The target was acyl-homoserine-lactone synthase.

Target sequence: MLQILTRRDRNAASSYFTQMFRARALVFRDRMGWDVNVEGGLEIDRFDDEHDPIYLAVKEEDDELTGSLRLLPTTSETMLSSEFQHFFNEDLDICSPSIWECTRFCVHPPIEAGRASSQTAAVELLSGLCRLSLKSGIEHIMGVYDASMIGVYRKIGWSPTPLARSRPEIGNLYVGLWEVNEESDQRLEQRLKAMRGKDDRTPTLQFASSLPGNIQFSF

Starting nanobody, numbered sequentially along its chain: QVQLAESGGGLVQAGGSLRLSCAASGRTGPFAEMGWFRQAPGKERDFVAGITRVSGRLYYADSVKGRFTITRDNYKNTLYLQMDSLKPEDTAVYYCKGVYASEFGFIDDDVWGQGTLVTVSS

Co-folded model of the target and the binder:
Amino acid sequence: MLQILTRRDRNAASSYFTQMFRARALVFRDRMGWDVNVEGGLEIDRFDDEHDPIYLAVKEEDDELTGSLRLLPTTSETMLSSEFQHFFNEDLDICSPSIWECTRFCVHPPIEAGRASSQTAAVELLSGLCRLSLKSGIEHIMGVYDASMIGVYRKIGWSPTPLARSRPEIGNLYVGLWEVNEESDQRLEQRLKAMRGKDDRTPTLQFASSLPGNIQFSF
Amino acid sequence: QVQLAESGGGLVQAGGSLRLSCAASGRTGPFAEMGWFRQAPGKERDFVAGITRVSGRLYYADSVKGRFTITRDNYKNTLYLQMDSLKPEDTAVYYCKGVYASEFGFIDDDVWGQGTLVTVSS
Repeated sequence: MLQILTRRDRNAASSYFTQMFRARALVFRDRMGWDVNVEGGLEIDRFDDEHDPIYLAVKEEDDELTGSLRLLPTTSETMLSSEFQHFFNEDLDICSPSIWECTRFCVHPPIEAGRASSQTAAVELLSGLCRLSLKSGIEHIMGVYDASMIGVYRKIGWSPTPLARSRPEIGNLYVGLWEVNEESDQRLEQRLKAMRGKDDRTPTLQFASSLPGNIQFSF
Repeated sequence: QVQLAESGGGLVQAGGSLRLSCAASGRTGPFAEMGWFRQAPGKERDFVAGITRVSGRLYYADSVKGRFTITRDNYKNTLYLQMDSLKPEDTAVYYCKGVYASEFGFIDDDVWGQGTLVTVSS
């Protein structure tokens, strides 16, 4: 199940935020070796504390998260315009209410057999991101990605248009735009159905009776 | 290349206890998830117990609840399974598994040990 969270939810949903921030530390500091701030095993940066990000998370029925991501509006400061600016020679001026930056994408499915795999959790997140974006009038998702991921995005069915390549000393990174449209949404839905197999017998989705700003997807 | 190595298996009488250990070597960084599975002869590999670093939650198969205890020493990067009140049906090869958290999950994030044999005699 997909959950939309904001900064206002940090106290009421403290367990989800703790899991998300701990997963970010495991991925970005511990595995990838990024120079990020980790305190008490939690990776929290100034965008979490001083801006208004939107978070998208995948949860199990027992409130265990299996993955999460963070969205920042390009009409305000982004990681590309600040922490990542020195990665690129180009002065990329991406500022539009229809373009949002995706950061801190990570997955960590439970170890027990029969739960969602890491790949399924990733496609759930991407499908939810694309669908949320369609409903919200977002036309593109911006992100920084490693060149090694290009084949992965093609397999999933949602690939970025590259805008720039990082300076050689930084590595083999790109900044790109994922186009949000009905075709991309349909490809992601079909990919997700294929990964879940024939046992997905929910032909009619029940939307939560909550306010539109608190959207929960059932797949 | 990361490797998991199990130890502590052996022969024990019914009602007895064993403690299994799983040590990680090679690639640095903690697993997000670790656990134990077992495979009896001619059977499929079954989940036994797991621990997650993300939430700190413990998981047990119904068949071992109250008898087995999973613990992790993050300083030694070692996983333990304390097995008490052992029964003949607990006889199996026990495998350790680790799973890394990842960006996008399309890298091989699963690591298995080679297994350690536990035999419980009646």

All structures and effects described here were predicted by computation, and none was measured experimentally.

## Step 1: p.Val99Ala

The CDR3 substitution p.Val99Ala scored above the starting design and became the parent, the design on which further substitutions were built. Valine had rested against target Ile111, whereas alanine only grazed it, and binder Phe37 gained contact with target Glu112. The smaller side chain may have let this target helix settle against the framework.

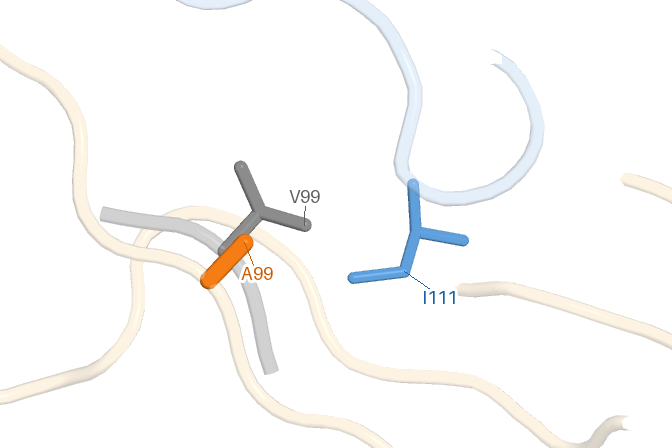
Binder p.Val99Ala beside target Ile111, with the old side chain in gray, the new one in orange and the target in blue. In every panel, a dashed line is a polar contact in that particular model; the description keeps to bonds found in a majority of the models.

## Step 2: p.Ile107Phe

With p.Ile107Phe, also in CDR3, predicted binding was essentially unchanged, and the parent was kept. Isoleucine had only brushed target Arg115, while phenylalanine lay against target Ser148, Met149 and Val152. Binder Phe37 lost its contact with target Glu112, which may have offset the new packing.

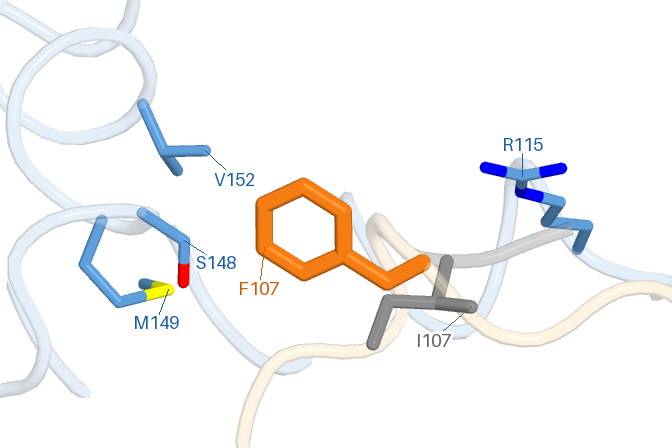
Binder p.Ile107Phe with target Arg115, Ser148, Met149 and Val152.

## Step 3: p.Ala32Tyr/p.Phe104Gly

The pair p.Ala32Tyr/p.Phe104Gly was predicted to be helpful and joined Ala99 in the parent. In CDR1, where alanine had scarcely reached target Leu26, tyrosine packed against target His108 and Pro109 and hydrogen-bonded to the latter's backbone. In CDR3, glycine gave up the ring's packing with target Phe105, Ala122, Leu126, Met149 and Tyr153, leaving only glancing contacts.

Binder Glu103 and Phe106 gained contacts with target Met149 and Lys155, respectively, and binder Glu33 formed a hydrogen bond to the backbone of target Ile111. Losing the ring may have let its neighbours fit better, but neither substitution could be credited alone.

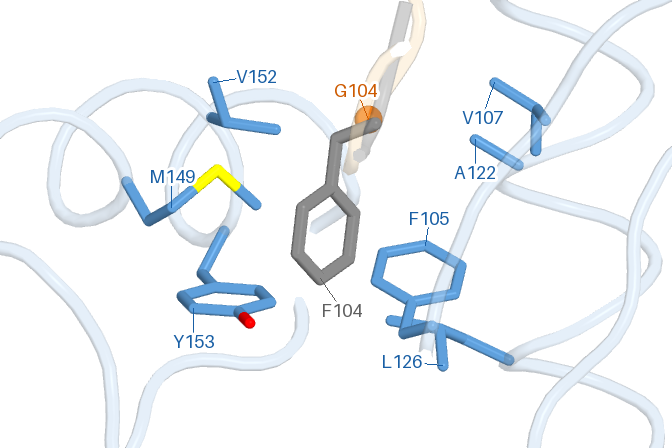
Binder p.Phe104Gly with target Phe105, Ala122, Leu126, Met149 and Tyr153.

## Step 4: p.Ala99Phe

Introducing p.Ala99Phe made predicted binding much weaker, so Ala99 stayed. The ring restored packing against target Ile111, which binder Phe47 now also met. Since alanine outperformed both valine and phenylalanine, this CDR3 position appeared to have little room for bulk.

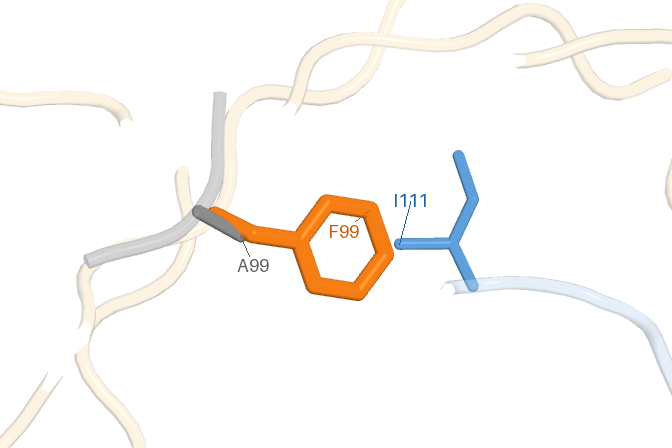
Binder p.Ala99Phe next to target Ile111.

## Step 5: p.Ala101Pro

The CDR3 variant p.Ala101Pro scored far below the parent and was dropped. Alanine had lightly touched target Val27, Arg31, Val107 and His108. Proline pressed against target Leu26 and Val27 and made a backbone hydrogen bond to target Arg31, but binder Glu103 parted from target Met149. Proline restricts backbone rotation and may have distorted the adjoining loop.

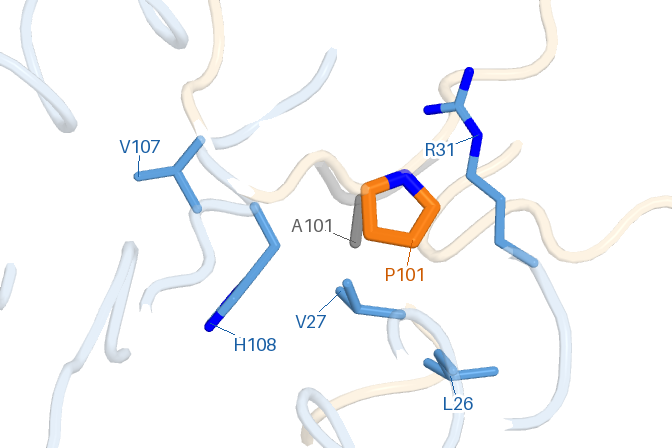
Binder p.Ala101Pro among target Leu26, Val27, Arg31, Val107 and His108.

## Step 6: p.Gly29Val

In CDR1, p.Gly29Val was expected to hurt and was not retained. Glycine had skimmed target Asp30, whereas valine leaned on target Arg31, and binder Lys97 gained a hydrogen bond to the backbone of target Ile111. These gains did not explain the decline; the loop may have needed glycine's flexibility.

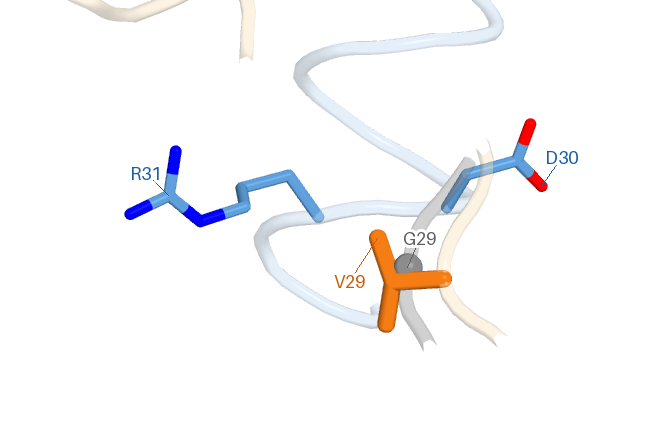
Binder p.Gly29Val beside target Asp30 and Arg31.

## Step 7: p.Glu103Ile/p.Ile107Phe

Predicted binding was weaker with the CDR3 pair p.Glu103Ile/p.Ile107Phe, and the parent stood. Ile103 preserved glutamate's contacts with target Phe28, Met32 and Met149 but lost target Phe105, while binder position 107 traded a marginal contact with target Arg115 for packing against Met149. The neutral result of step 2 pointed towards Ile103 as the cause, although that test had used an earlier parent.

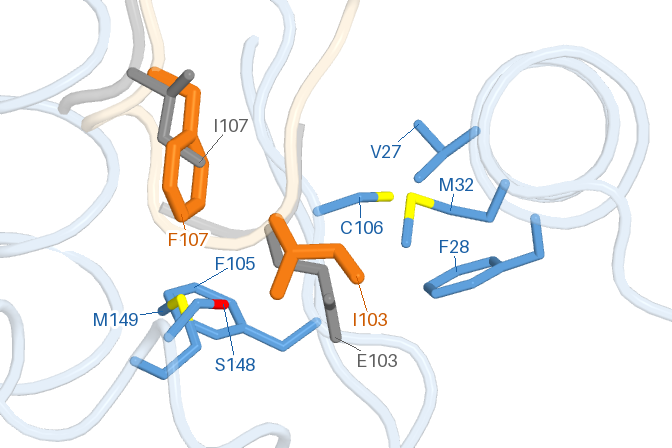
Binder p.Glu103Ile/p.Ile107Phe with target Phe28, Met32, Phe105 and Met149.

## Step 8: p.Ser102Gly/p.Ile107Phe

The CDR3 combination p.Ser102Gly/p.Ile107Phe was predicted to be very harmful and was discarded. Serine had shared a main-chain hydrogen bond with target Val107, but glycine held no lasting contact. The binder shifted, its Phe107 meeting target Ser118, Gln119, Ala122, Val152 and Lys155, and its Tyr32 leaving target His108 and Pro109. A looser backbone, the larger ring or both may have displaced it.

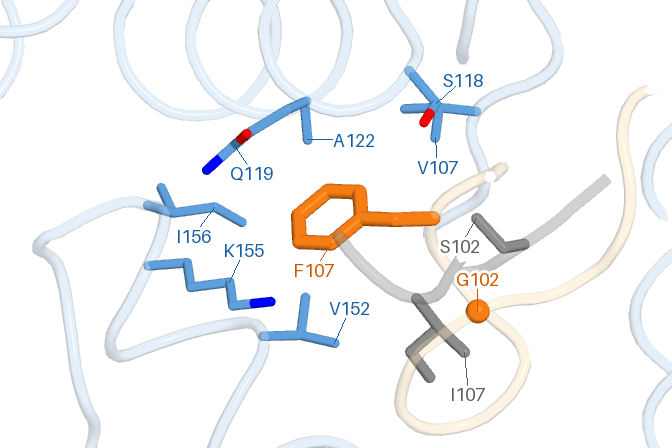
Binder p.Ser102Gly/p.Ile107Phe with target Val107, Ser118, Gln119, Ala122, Val152 and Lys155.

## Step 9: p.Val54Thr

In CDR2, p.Val54Thr scored far below the parent, so valine remained. Threonine kept the contacts with target Gln19 and His108, adding packing against target Ala23 and a backbone hydrogen bond to target Arg22. The contacts offered no clear reason for the fall, though partly burying a hydroxyl in place of a methyl may have been costly.

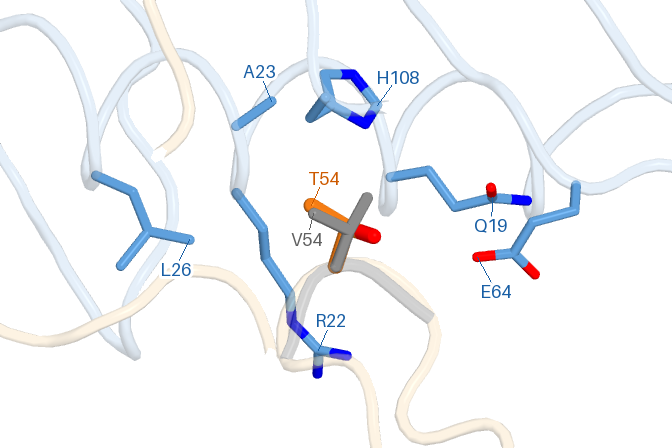
Binder p.Val54Thr among target Gln19, Arg22, Ala23 and His108.

## Step 10: p.Phe106Thr

The CDR3 substitution p.Phe106Thr was expected to hurt greatly and was set aside. Phenylalanine had bridged helical target residues Gln119, Val123, Val152, Lys155 and Ile156, whereas threonine hardly reached target Met149 and Val152. New hydrogen bonds from binder Lys97 and Gly104 did not compensate, suggesting that this largely nonpolar patch needed a large hydrophobic partner.

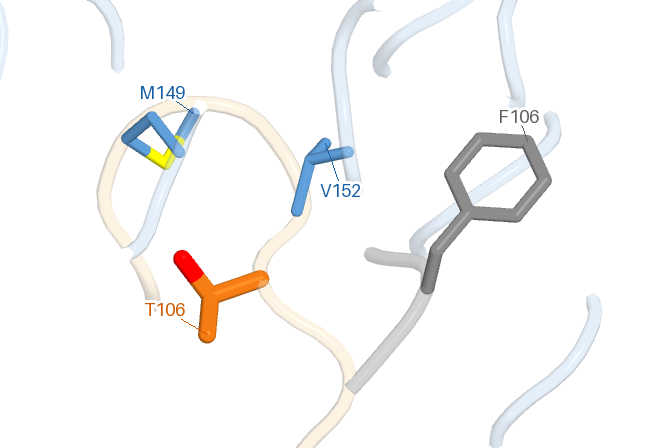
Binder p.Phe106Thr near target Met149 and Val152, with the old binder laid onto the new pose.

## Step 11: p.Arg57Tyr/p.Gly104Phe

With p.Arg57Tyr/p.Gly104Phe, predicted binding was far weaker, and neither substitution was kept. The pair removed the CDR2 arginine that formed a salt bridge with target Asp62 and returned a ring to the lightly engaged CDR3 position 104. The complex could not be modelled reliably, leaving the new contacts and each substitution's share unknown.

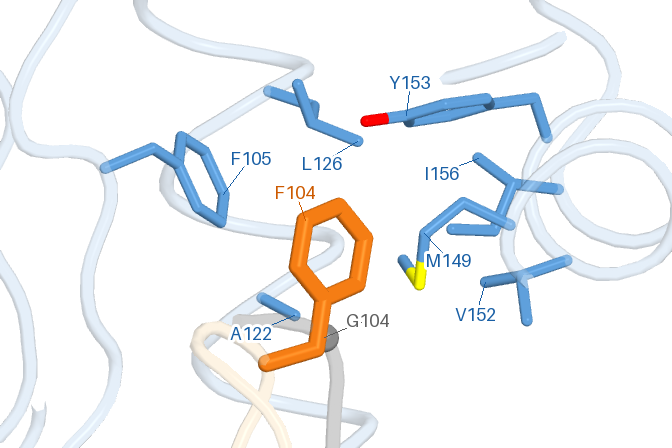
Binder p.Gly104Phe with target Phe105, Ala122, Leu126, Met149 and Tyr153.

## Step 12: p.Ala101Pro/p.Glu103Ile

The CDR3 pair p.Ala101Pro/p.Glu103Ile scored far below the parent and was rejected. Proline again replaced alanine's light contacts with packing against target Leu26 and Val27, while isoleucine retained target Phe28, Phe105 and Met149 but lost Met32. Proline alone had produced a large drop, which Ile103 evidently did not repair.

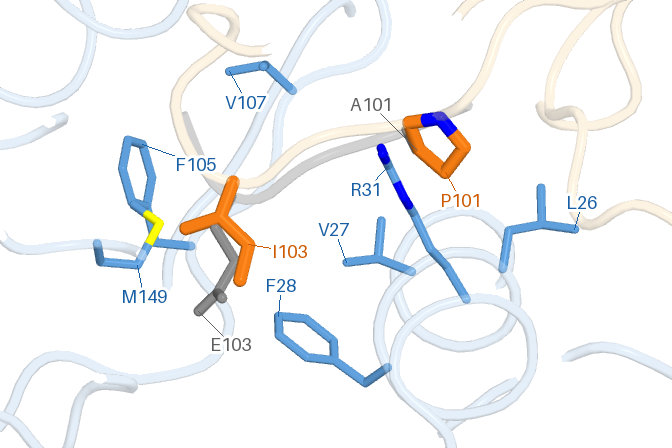
Binder p.Ala101Pro/p.Glu103Ile with target Leu26, Val27, Phe28, Phe105 and Met149.

## Step 13: p.Arg57Ile

The CDR2 substitution p.Arg57Ile was predicted to be severely harmful, and arginine was retained. It had lain against target Asp62 and Glu64, pairing its charge with the former. No dependable placement emerged for the variant, but isoleucine cannot form a salt bridge. Consistent with step 11, this acidic loop seemed to favor a positive partner.

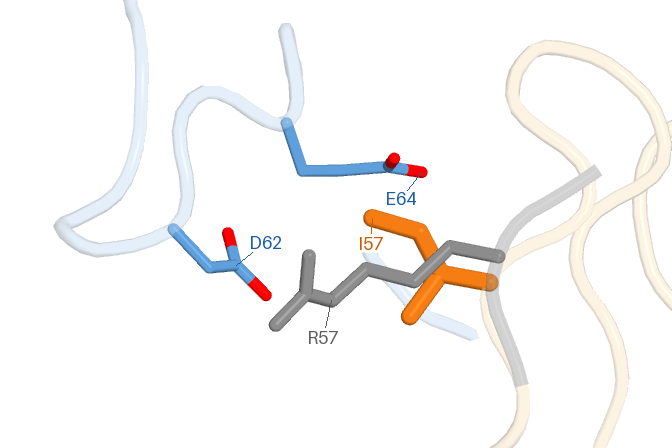
Binder p.Arg57Ile beside target Asp62 and Glu64.

## Step 14: p.Pro30Ser/p.Ala101Pro

Spanning CDR1 and CDR3, p.Pro30Ser/p.Ala101Pro weakened predicted binding and was not carried forward. Serine kept the contact with target Asp30 but exchanged target Leu26 for Arg31, while binder Pro101 once more met target Leu26 and Val27. The decline was milder than with p.Ala101Pro alone, so serine may have helped accommodate the new proline.

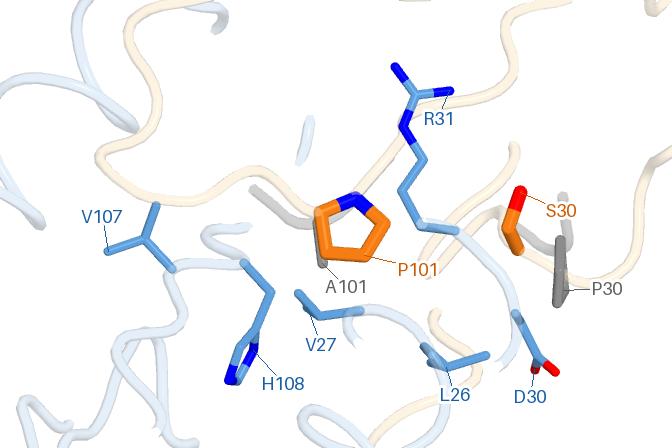
Binder p.Pro30Ser/p.Ala101Pro with target Leu26, Val27, Asp30 and Arg31.

## Step 15: p.Tyr32Ile/p.Ser55Asn

The pair p.Tyr32Ile/p.Ser55Asn was expected to hurt badly, leaving the parent in place. In CDR1, Tyr32 had hydrogen-bonded to the backbone of target Pro109, and in CDR2, Ser55 had bonded to target Glu64. Disrupting either bond could have mattered, but the variant's position was too uncertain to assign new contacts.

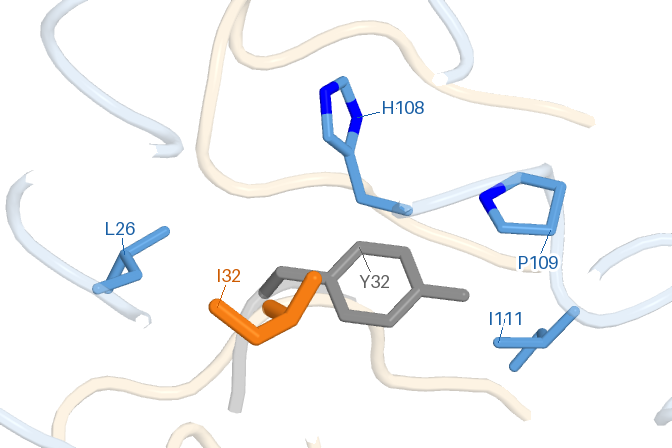
Binder p.Tyr32Ile near target Leu26, His108, Pro109 and Ile111, with the variant laid onto the parent's pose.

## Step 16: p.Glu33Asp

The CDR1 variant p.Glu33Asp scored below the parent and was not adopted. Aspartate preserved the packing and hydrogen bond with target Ile111 but no longer lay against target Pro110, and binder Arg57 lost packing with target Asp62. As the charge was unchanged, the shorter reach was the likely cause.

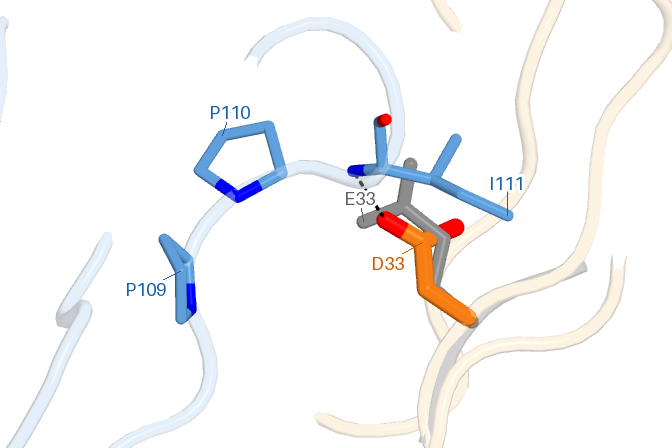
Binder p.Glu33Asp beside target Pro109, Pro110 and Ile111.

## The resulting design and the target's preferences

The best design was that of step 3, p.Ala32Tyr/p.Val99Ala/p.Phe104Gly. It scored far above the start, with an interface predicted at moderate confidence.

Final sequence: QVQLAESGGGLVQAGGSLRLSCAASGRTGPFYEMGWFRQAPGKERDFVAGITRVSGRLYYADSVKGRFTITRDNYKNTLYLQMDSLKPEDTAVYYCKGAYASEGGFIDDDVWGQGTLVTVSS

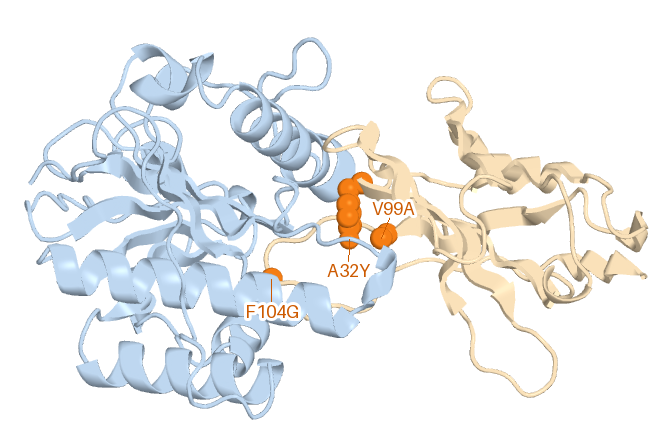
The whole final complex, with the target in pale blue, the binder in pale orange and the side chains that differ from the start as orange spheres.

The predictions favored an interface shared among all three binder loops. In CDR1, they favored Tyr32 against target His108 and Pro109, and the full length of Glu33 at target Pro110 and Ile111. In CDR2, they favored nonpolar Val54 and positively charged Arg57, the latter facing target Asp62 and Glu64. In CDR3, they favored aromatic Phe106 against target Val123, Val152 and Ile156, with small alanines at binder positions 99 and 101. Support for binder Tyr32, Ser55, Ser102, Glu103 and Gly104 came only from paired substitutions and was less certain.

The predictions argued against bulk at binder position 99, proline at 101, valine at 29, threonine at 54 or 106, a shorter acid at 33 and loss of charge at 57. Added contacts often accompanied weaker predicted binding, so the favored binder kept its anchoring side chains and left its loops room to seat them.